User: The target is the ECF RNA polymerase sigma factor SigE.

Target sequence: MEEKQLVKLAKGGDRRAFEALVSSCAKEIYNLALRLCGDRHKAQDIAQDAFVNAYKSIASFREDSPFSAWVRRIAVNAWKNTVRYEIRRFFTKHDSLDDNYESDDGEIKKQYASSDPPADKVLEDRQKNDSIYAVLALLNPDAREMIVLRDMEEKSYEEIAAMTGLNEGTVKSRIARAREAFKQKFIKMQGEKNES

Starting nanobody, numbered sequentially along the chain: QVQLVESGGGSVQAGGSLRLSCAASGSDFRRIVTGWYRQAPGKQRELVAAILSTGFILYADFVKGRFTISRDNAKNTVYLQMNSLKPEDTAVYYCKADMSEKRNYPDYENYWGQGTQVTVSS

Predicted complex (target, then binder):
């Protein structure tokens, strides 16, 4: 059954049609969440939240993009909201958190992740992957989203524009800034290792 | 409830390394925010590093790439690898956890460990 037909049925309340839509993209949404979070169990939570929210919002889906692209937007937003909520709660000392969080790469966000190189080849391979996620963990959520969508999910600029509601020029500029931020964090991490 | 047990503190010469561990009981680390604070004599407690449930990592500016926070969800343990230690790093290091439920907004509780002493000699 074609996606357009399933969406029409799901908007009308057909649960089996919605389940078929979910099945068609569940792996794709989970992999996105995993690349955003770096943890399998948290990725499952984000993906579940995304599909629950998609079910609740299917009536407002405009169908100007594929269903999976629409759910990707929901998943990214769920992930960003979780990040924002957790920062607010963990750093609830009123005065310093609000000043430092909102506007500055300053006290908290200008830091590096650093680790000694492992002696074991197998451990080095694992730490190579961990180093990529260590750098991603230091990027703001918008930058991390752009790196994940463009460089890990290999979505085109047009696909990202459709998903995010941005024009392609804005998408290109945001990806360029995100790549530069990634590069700067990565170089600083490598430089600290070499000097120490 | 939740108990946080720090270990790995001790005395070390400047330039040395220590690895702090914080094991939690009574909750699943995958769904919580964990991190490290420190308090030097006569100073206020200050953030060192934190890991969000989403994998985001935050470091204080003074860390300057010398420390690495990590988490082993299978062991419900968060680590702080401290390298290139300086006498200024001498402090009691506290593990902190926010045990709030995901997206549920009841009043929530922050839990603190008892602290572990780190002493760095010049």
């Amino acid at each position: 059954m074609e996606e357009k037909q399933l969406v029409k049925l799901a908007k009308g309340g057909d649960r089996r049609a919605f389940e078929a839509l979910v099945s068609s993209c569940a792996k794709e949404i989970y992999n996105l969440a995993l690349r955003l979070c770096g943890d399998r169990h948290k990725a499952q939570d984000i993906a579940q939240d995304a599909f629950v929210n998609a079910y609740k919002s299917i009536a407002s889906f405009r169908e100007d993009s594929p269903f999976s692209a629409w759910v990707r937007r929901i998943a990214v937003n769920a992930w960003k909201n979780t990040v924002r909520y957790e920062i607010r709660r963990f750093f609830t000392k009123h005065d310093s958190l609000d000043d430092n969080y909102e506007s500055d790469d300053g006290e908290i966000k200008k830091q590096y992740a650093s680790s000694d190189p492992p002696a074991d080849k197998v451990l080095e391979d694992r730490q190579k992957n961990d180093s990529i996620y260590a750098v991603l963990a230091l990027l703001n959520p918008d930058a991390r989203e752009m790196i994940v969508l463009r460089d890990m999910e290999e979505k085109s600029y047009e696909e990202i524009a459709a998903m995010t509601g941005l024009n392609e020029g804005t998408v290109k500029s945001r990806i360029a800034r995100a790549r530069e931020a990634f590069k700067q964090k990565f170089i600083k991490m490598q430089g600290e290792k070499n000097e120490s | 409830q939740v108990q946080l047990v720090e270990s790995g503190g001790g005395s070390v010469q400047a330039g040395g390394s220590l690895r702090l561990s914080c094991a939690a009981s009574g909750s699943d680390f995958r769904r919580i925010v964990t991190g490290w604070y420190r308090q030097a004599p006569g100073k206020q407690r200050e953030l060192v590093a934190a890991i969000l449930s989403t994998g985001f990592i935050l470091y204080a500016d003074f860390v300057k790439g010398r420390f690495t926070i990590s988490r082993d969800n299978a062991k419900n343990t968060v680590y702080l690898q401290m390298n290139s230690l300086k006498p200024e790093d001498t402090a009691v290091y506290y593990c902190k956890a926010d045990m709030s439920e995901k997206r549920n907004y009841p009043d929530y509780e922050n839990y603190w460990g008892q602290g572990t002493q780190v002493t760095v000699s010049s």

Advisor: All structures and effects on binding here come from computation, not measurement.

User: What do the nanobody mutations T54V, Y59H and R103L do?

Advisor: Computed binding holds steady, so the starting sequence remains the working design. In CDR2, V54 still packs against target W79 and T82, while H59 trades packing on target Y112, A113 and L138 for a backbone hydrogen bond. In CDR3, L103 loses arginine's salt bridge to target D49, which suggests that bridge is dispensable.

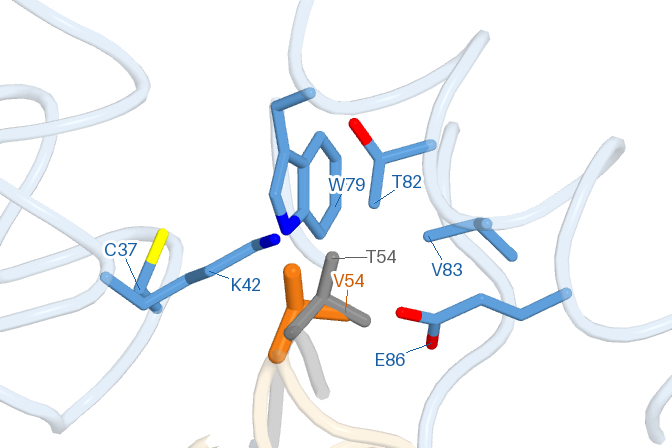
T54V beside target W79, T82 and V83, with the old side chain gray, the new one orange and target residues blue. Here and below, any dashes link polar atoms that lie close in one sampled model; the description keeps to bonds found in a majority of the models.

User: How about F56A, S100Y and K102R?

Advisor: They are predicted to be harmless, though not carried forward. Alanine gives up the CDR2 ring's packing on target W79, V83 and L139 to P141. In a shifted pose, Y100 hydrogen-bonds to target K42 instead of R89, and R102 pairs with target D45 instead of D49, possibly compensating.

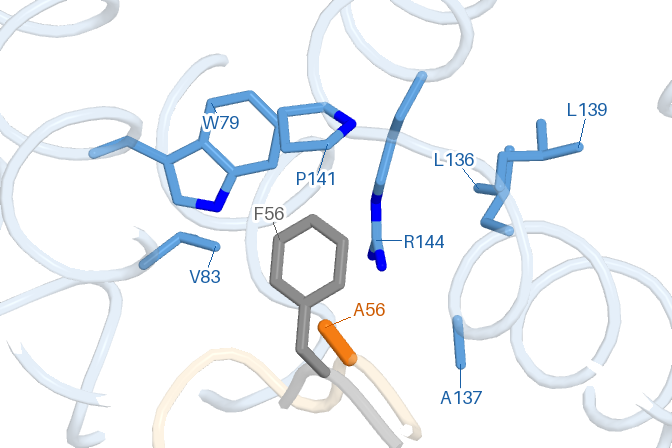
F56A with target W79, V83, L139 and P141.

User: And R30P, G55D and L58I?

Advisor: The rank is essentially unchanged, and the working design stays. Proline in CDR1 drops a hydrogen bond to target H41, D55 only grazes the surface, and I58 keeps target F91 but loses target I108. Those lost contacts may matter little.

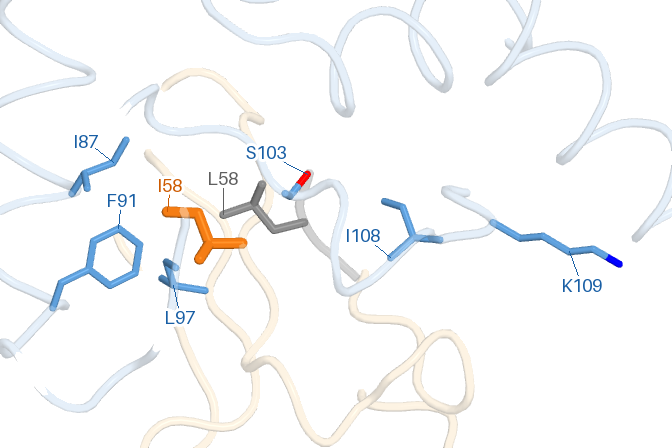
L58I with target F91 and I108.

User: What happens with Y59D and R103G?

Advisor: Computed binding goes down. Y59's packing and R103's salt bridge disappear, but round one tolerated both losses. The cause may instead be aspartate's charge near target D98, or glycine loosening CDR3.

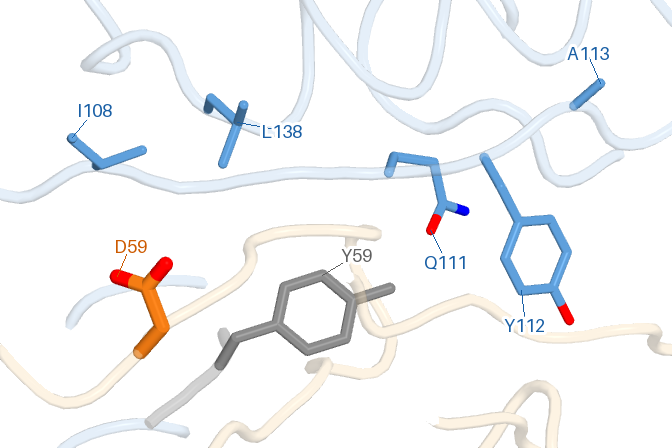
Y59D with target Y112, A113 and L138.

User: What about L52H, F56W and D98E?

Advisor: This variant ranks far lower, with no reliable pose. Previously, CDR2's L52 nestled against target V83, E86 and I87, and nanobody D98 paired with target R89. Polar histidine or bulky tryptophan may fit poorly, but neither is tested alone.

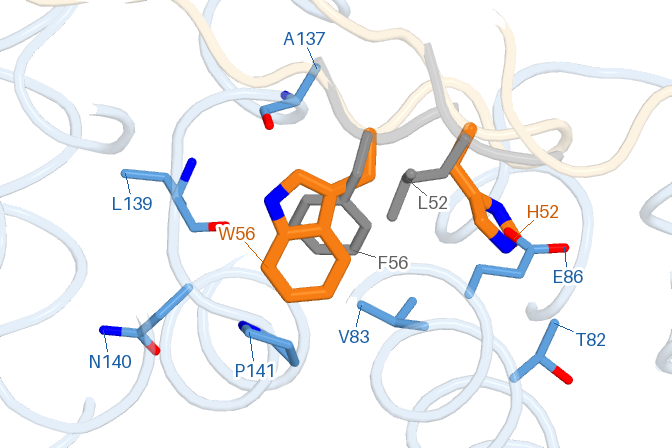
F56W and L52H overlaid on the earlier pose, near target V83, E86 and P141.

User: Suppose we take L52I, R103K and Y108W?

Advisor: Together they are predicted to be harmful. I52 touches the same residues as leucine, W108 still lies against target R89, and K103 loses the apparently dispensable salt bridge. The pose moves, but the contacts offer no clear explanation.

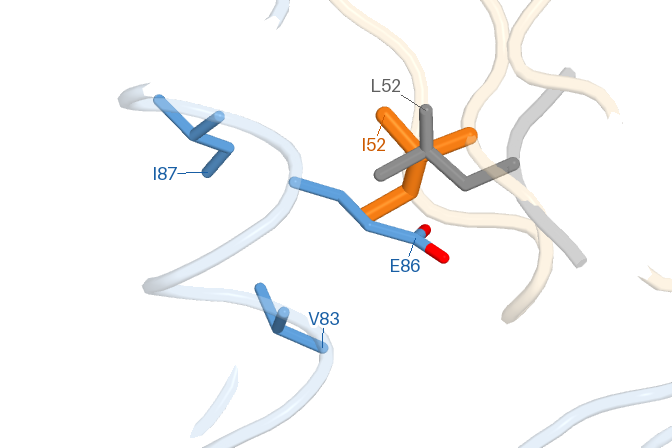
L52I with target V83, E86 and I87.

User: How do R31Y, L52R, S53F and F56L fare?

Advisor: They are predicted to destabilize the complex severely, and the model cannot place the nanobody with confidence. The mutations remove R31's salt bridge to target D45 and the serine hydroxyl that bonded to target K42 and E86. They also put a charge where L52 packed. Any of these could contribute.

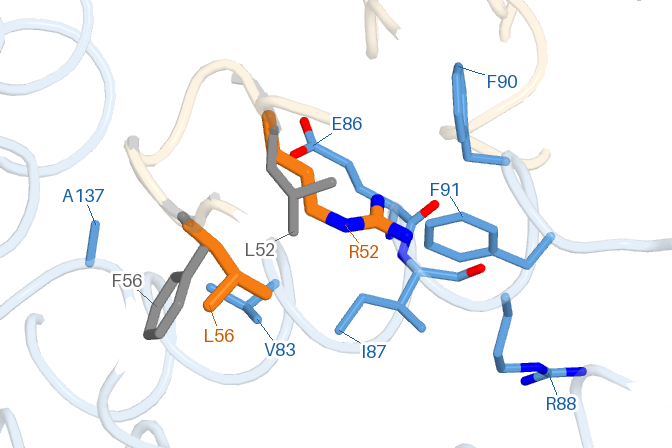
F56L and L52R overlaid on the earlier pose, near target V83, E86 and I87.

User: And V33T, S53V, F56M and K96R?

Advisor: The design ranks lower. T33 keeps target F90 but loses E86, M56 retains only target P141, and R96 preserves lysine's contacts with target F90. Valine cannot make S53's side-chain hydrogen bonds, a plausible cost, although T54 picks up bonds to target E86.

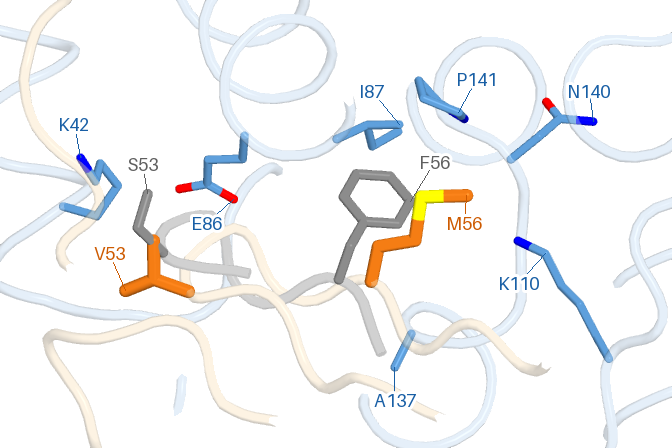
F56M and S53V with target K42, E86 and P141.

User: What comes of T34G, G55Y, Y59F and D98T?

Advisor: Computed binding falls sharply, leaving no trustworthy pose. T34 and G55 hardly touched the target, so their replacements may disturb the nanobody's own shape. Threonine also lacks the charge D98 offered target R89, but the cause is unresolved.

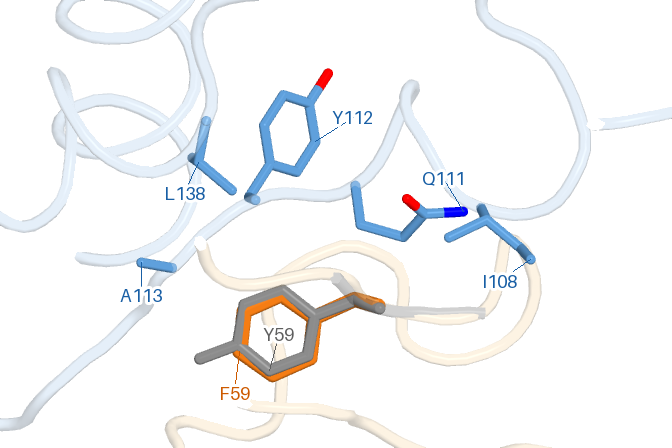
Y59F overlaid on the earlier pose, near target Y112, A113 and L138.

User: How about L52Y, S53E, T54S and Y108N?

Advisor: The variant ranks much lower, and its placement is uncertain. Tyrosine may crowd L52's site, and glutamate could repel target E86, which S53 bonded to. The smaller S54 and N108 might also lose packing on target V83 and R89, respectively.

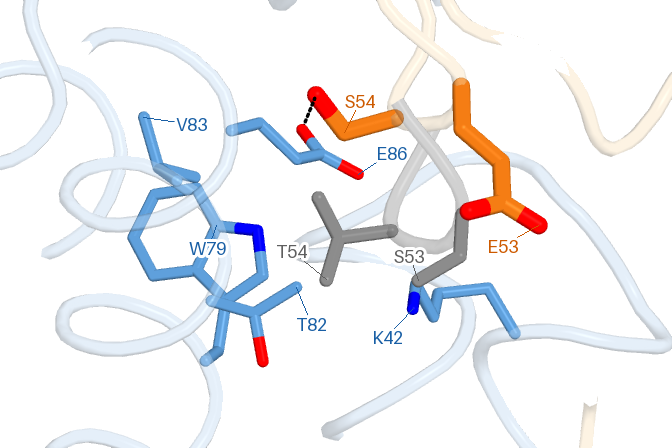
T54S and S53E with target K42, V83 and E86.

User: What do L52N and Y105I do?

Advisor: They are predicted to be very harmful, and no dependable pose emerges. CDR3's Y105 only brushed target Y85, so suspicion falls on polar asparagine replacing leucine against the hydrophobic target V83 and I87.

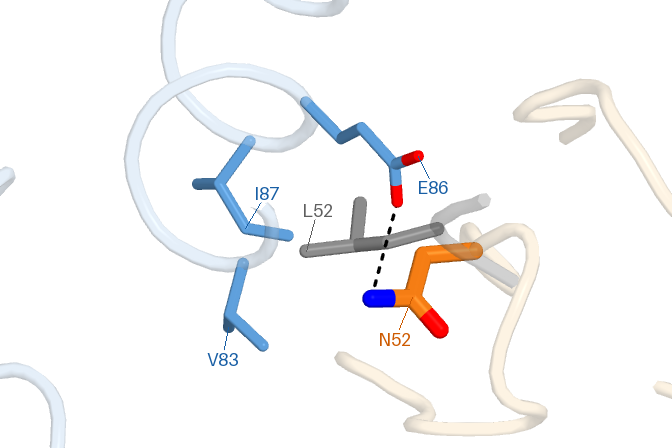
L52N with target V83, E86 and I87.

User: And T54A with Y105R?

Advisor: Computed binding goes up, and this becomes the working design. R105 forms salt bridges with target D45 and D49, where tyrosine offered no charge. A54 keeps packing on target V83, and its backbone now hydrogen-bonds to target W79 and E86. As the pose shifts, G55 bonds to target R144, perhaps because alanine lets the loop settle closer. Either mutation could drive the gain.

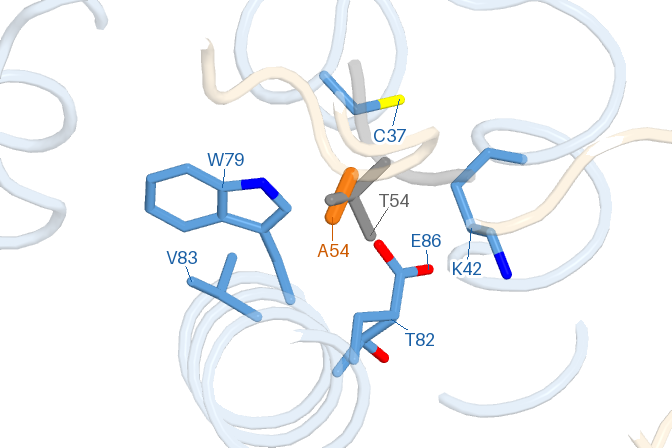
T54A with target W79, V83 and E86.

User: What about adding F56V, Y108I, E109R and N110D?

Advisor: These are predicted to stabilize the complex and join the working design. V56 keeps only target V83, I108 packs on target R89 but loses Y85, and R109 makes little contact. D110 gains a salt bridge to target R89, which may outweigh the lost aromatic packing. With the pose adjusted, framework Y37 also bonds to the backbone of target F90.

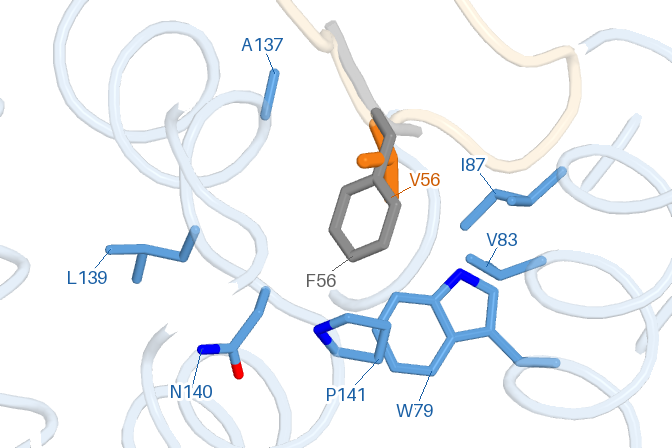
F56V with target V83, N140 and P141.

User: How do T34M, V56W and I57Y fare?

Advisor: They rank far lower, so the working design stands. W56 reaches well beyond target V83, to I87, Y101 and L139 through P141. Y57 keeps the backbone bond to target A137 but loses L138, and M34 remains peripheral. The added bulk may displace CDR2, since S53 loses its bond to target K42.

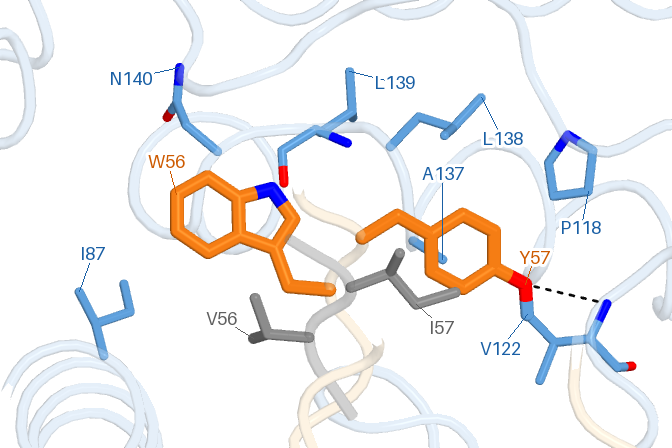
V56W and I57Y with target I87, A137, L138 and L139.

User: And D98N, K102R and I108L?

Advisor: The set is predicted to be helpful and is kept. N98 swaps a salt bridge with target R89 for a hydrogen bond to its backbone. R102 bonds to target T82 and packs on Y85, where lysine had no stable contact, while S100 gains target E86. L108 largely lets go of target R89. CDR3 may sit better overall, though K102R also appeared in round two without a net gain.

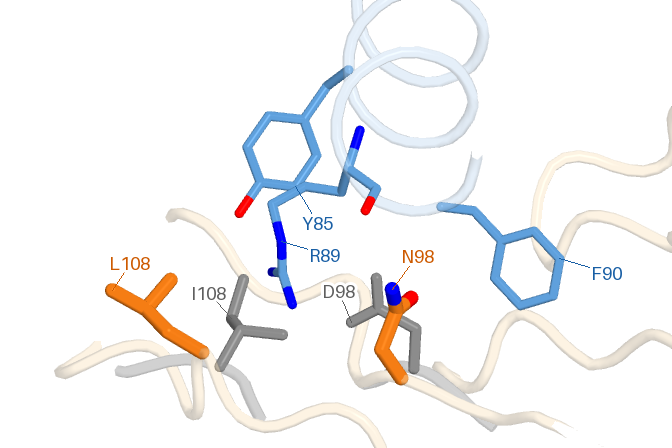
D98N and I108L with target Y85, R89 and F90.

User: Which design is best overall, and what does this target want?

Advisor: The best is this working design, which ranks far above the start and has a confidently predicted interface. It carries T54A, F56V, D98N, K102R, Y105R, Y108L, E109R and N110D.

Final sequence: QVQLVESGGGSVQAGGSLRLSCAASGSDFRRIVTGWYRQAPGKQRELVAAILSAGVILYADFVKGRFTISRDNAKNTVYLQMNSLKPEDTAVYYCKANMSERRNRPDLRDYWGQGTQVTVSS

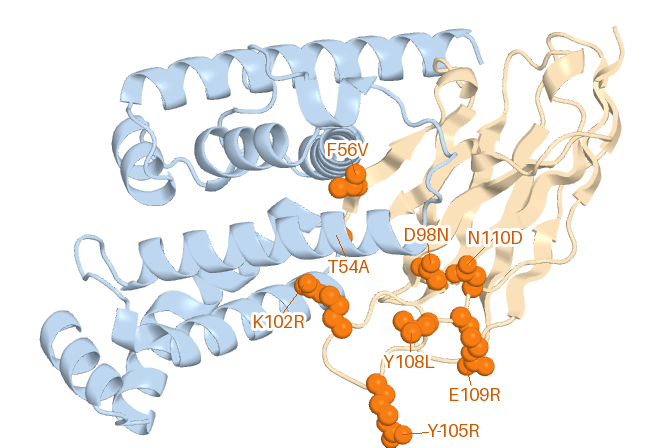
The final complex, with the target pale blue, the nanobody pale orange and changed side chains as orange spheres.

The predictions favor a nanobody that grips the target's helical stretch from T82 to F90. In CDR2, that means leucine at 52 against target V83 and I87, serine at 53 bonding to target K42 and E86, and compact residues at 54 to 56. Nanobody V33, Y37, A50 and K96 surround target F90 and largely supply nonpolar packing.

In CDR3, they favor hydrogen-bonding side chains at 98, 100 and 102, facing target R89, E86 and T82. Arginines suit the target's acidic D45 and D49, met finally by nanobody R31 and R103, although individual salt bridges come and go.

They disfavor replacing L52 or S53 and putting tryptophan at 56. Every such variant ranks lower, though always with other mutations present, so these preferences remain inferences.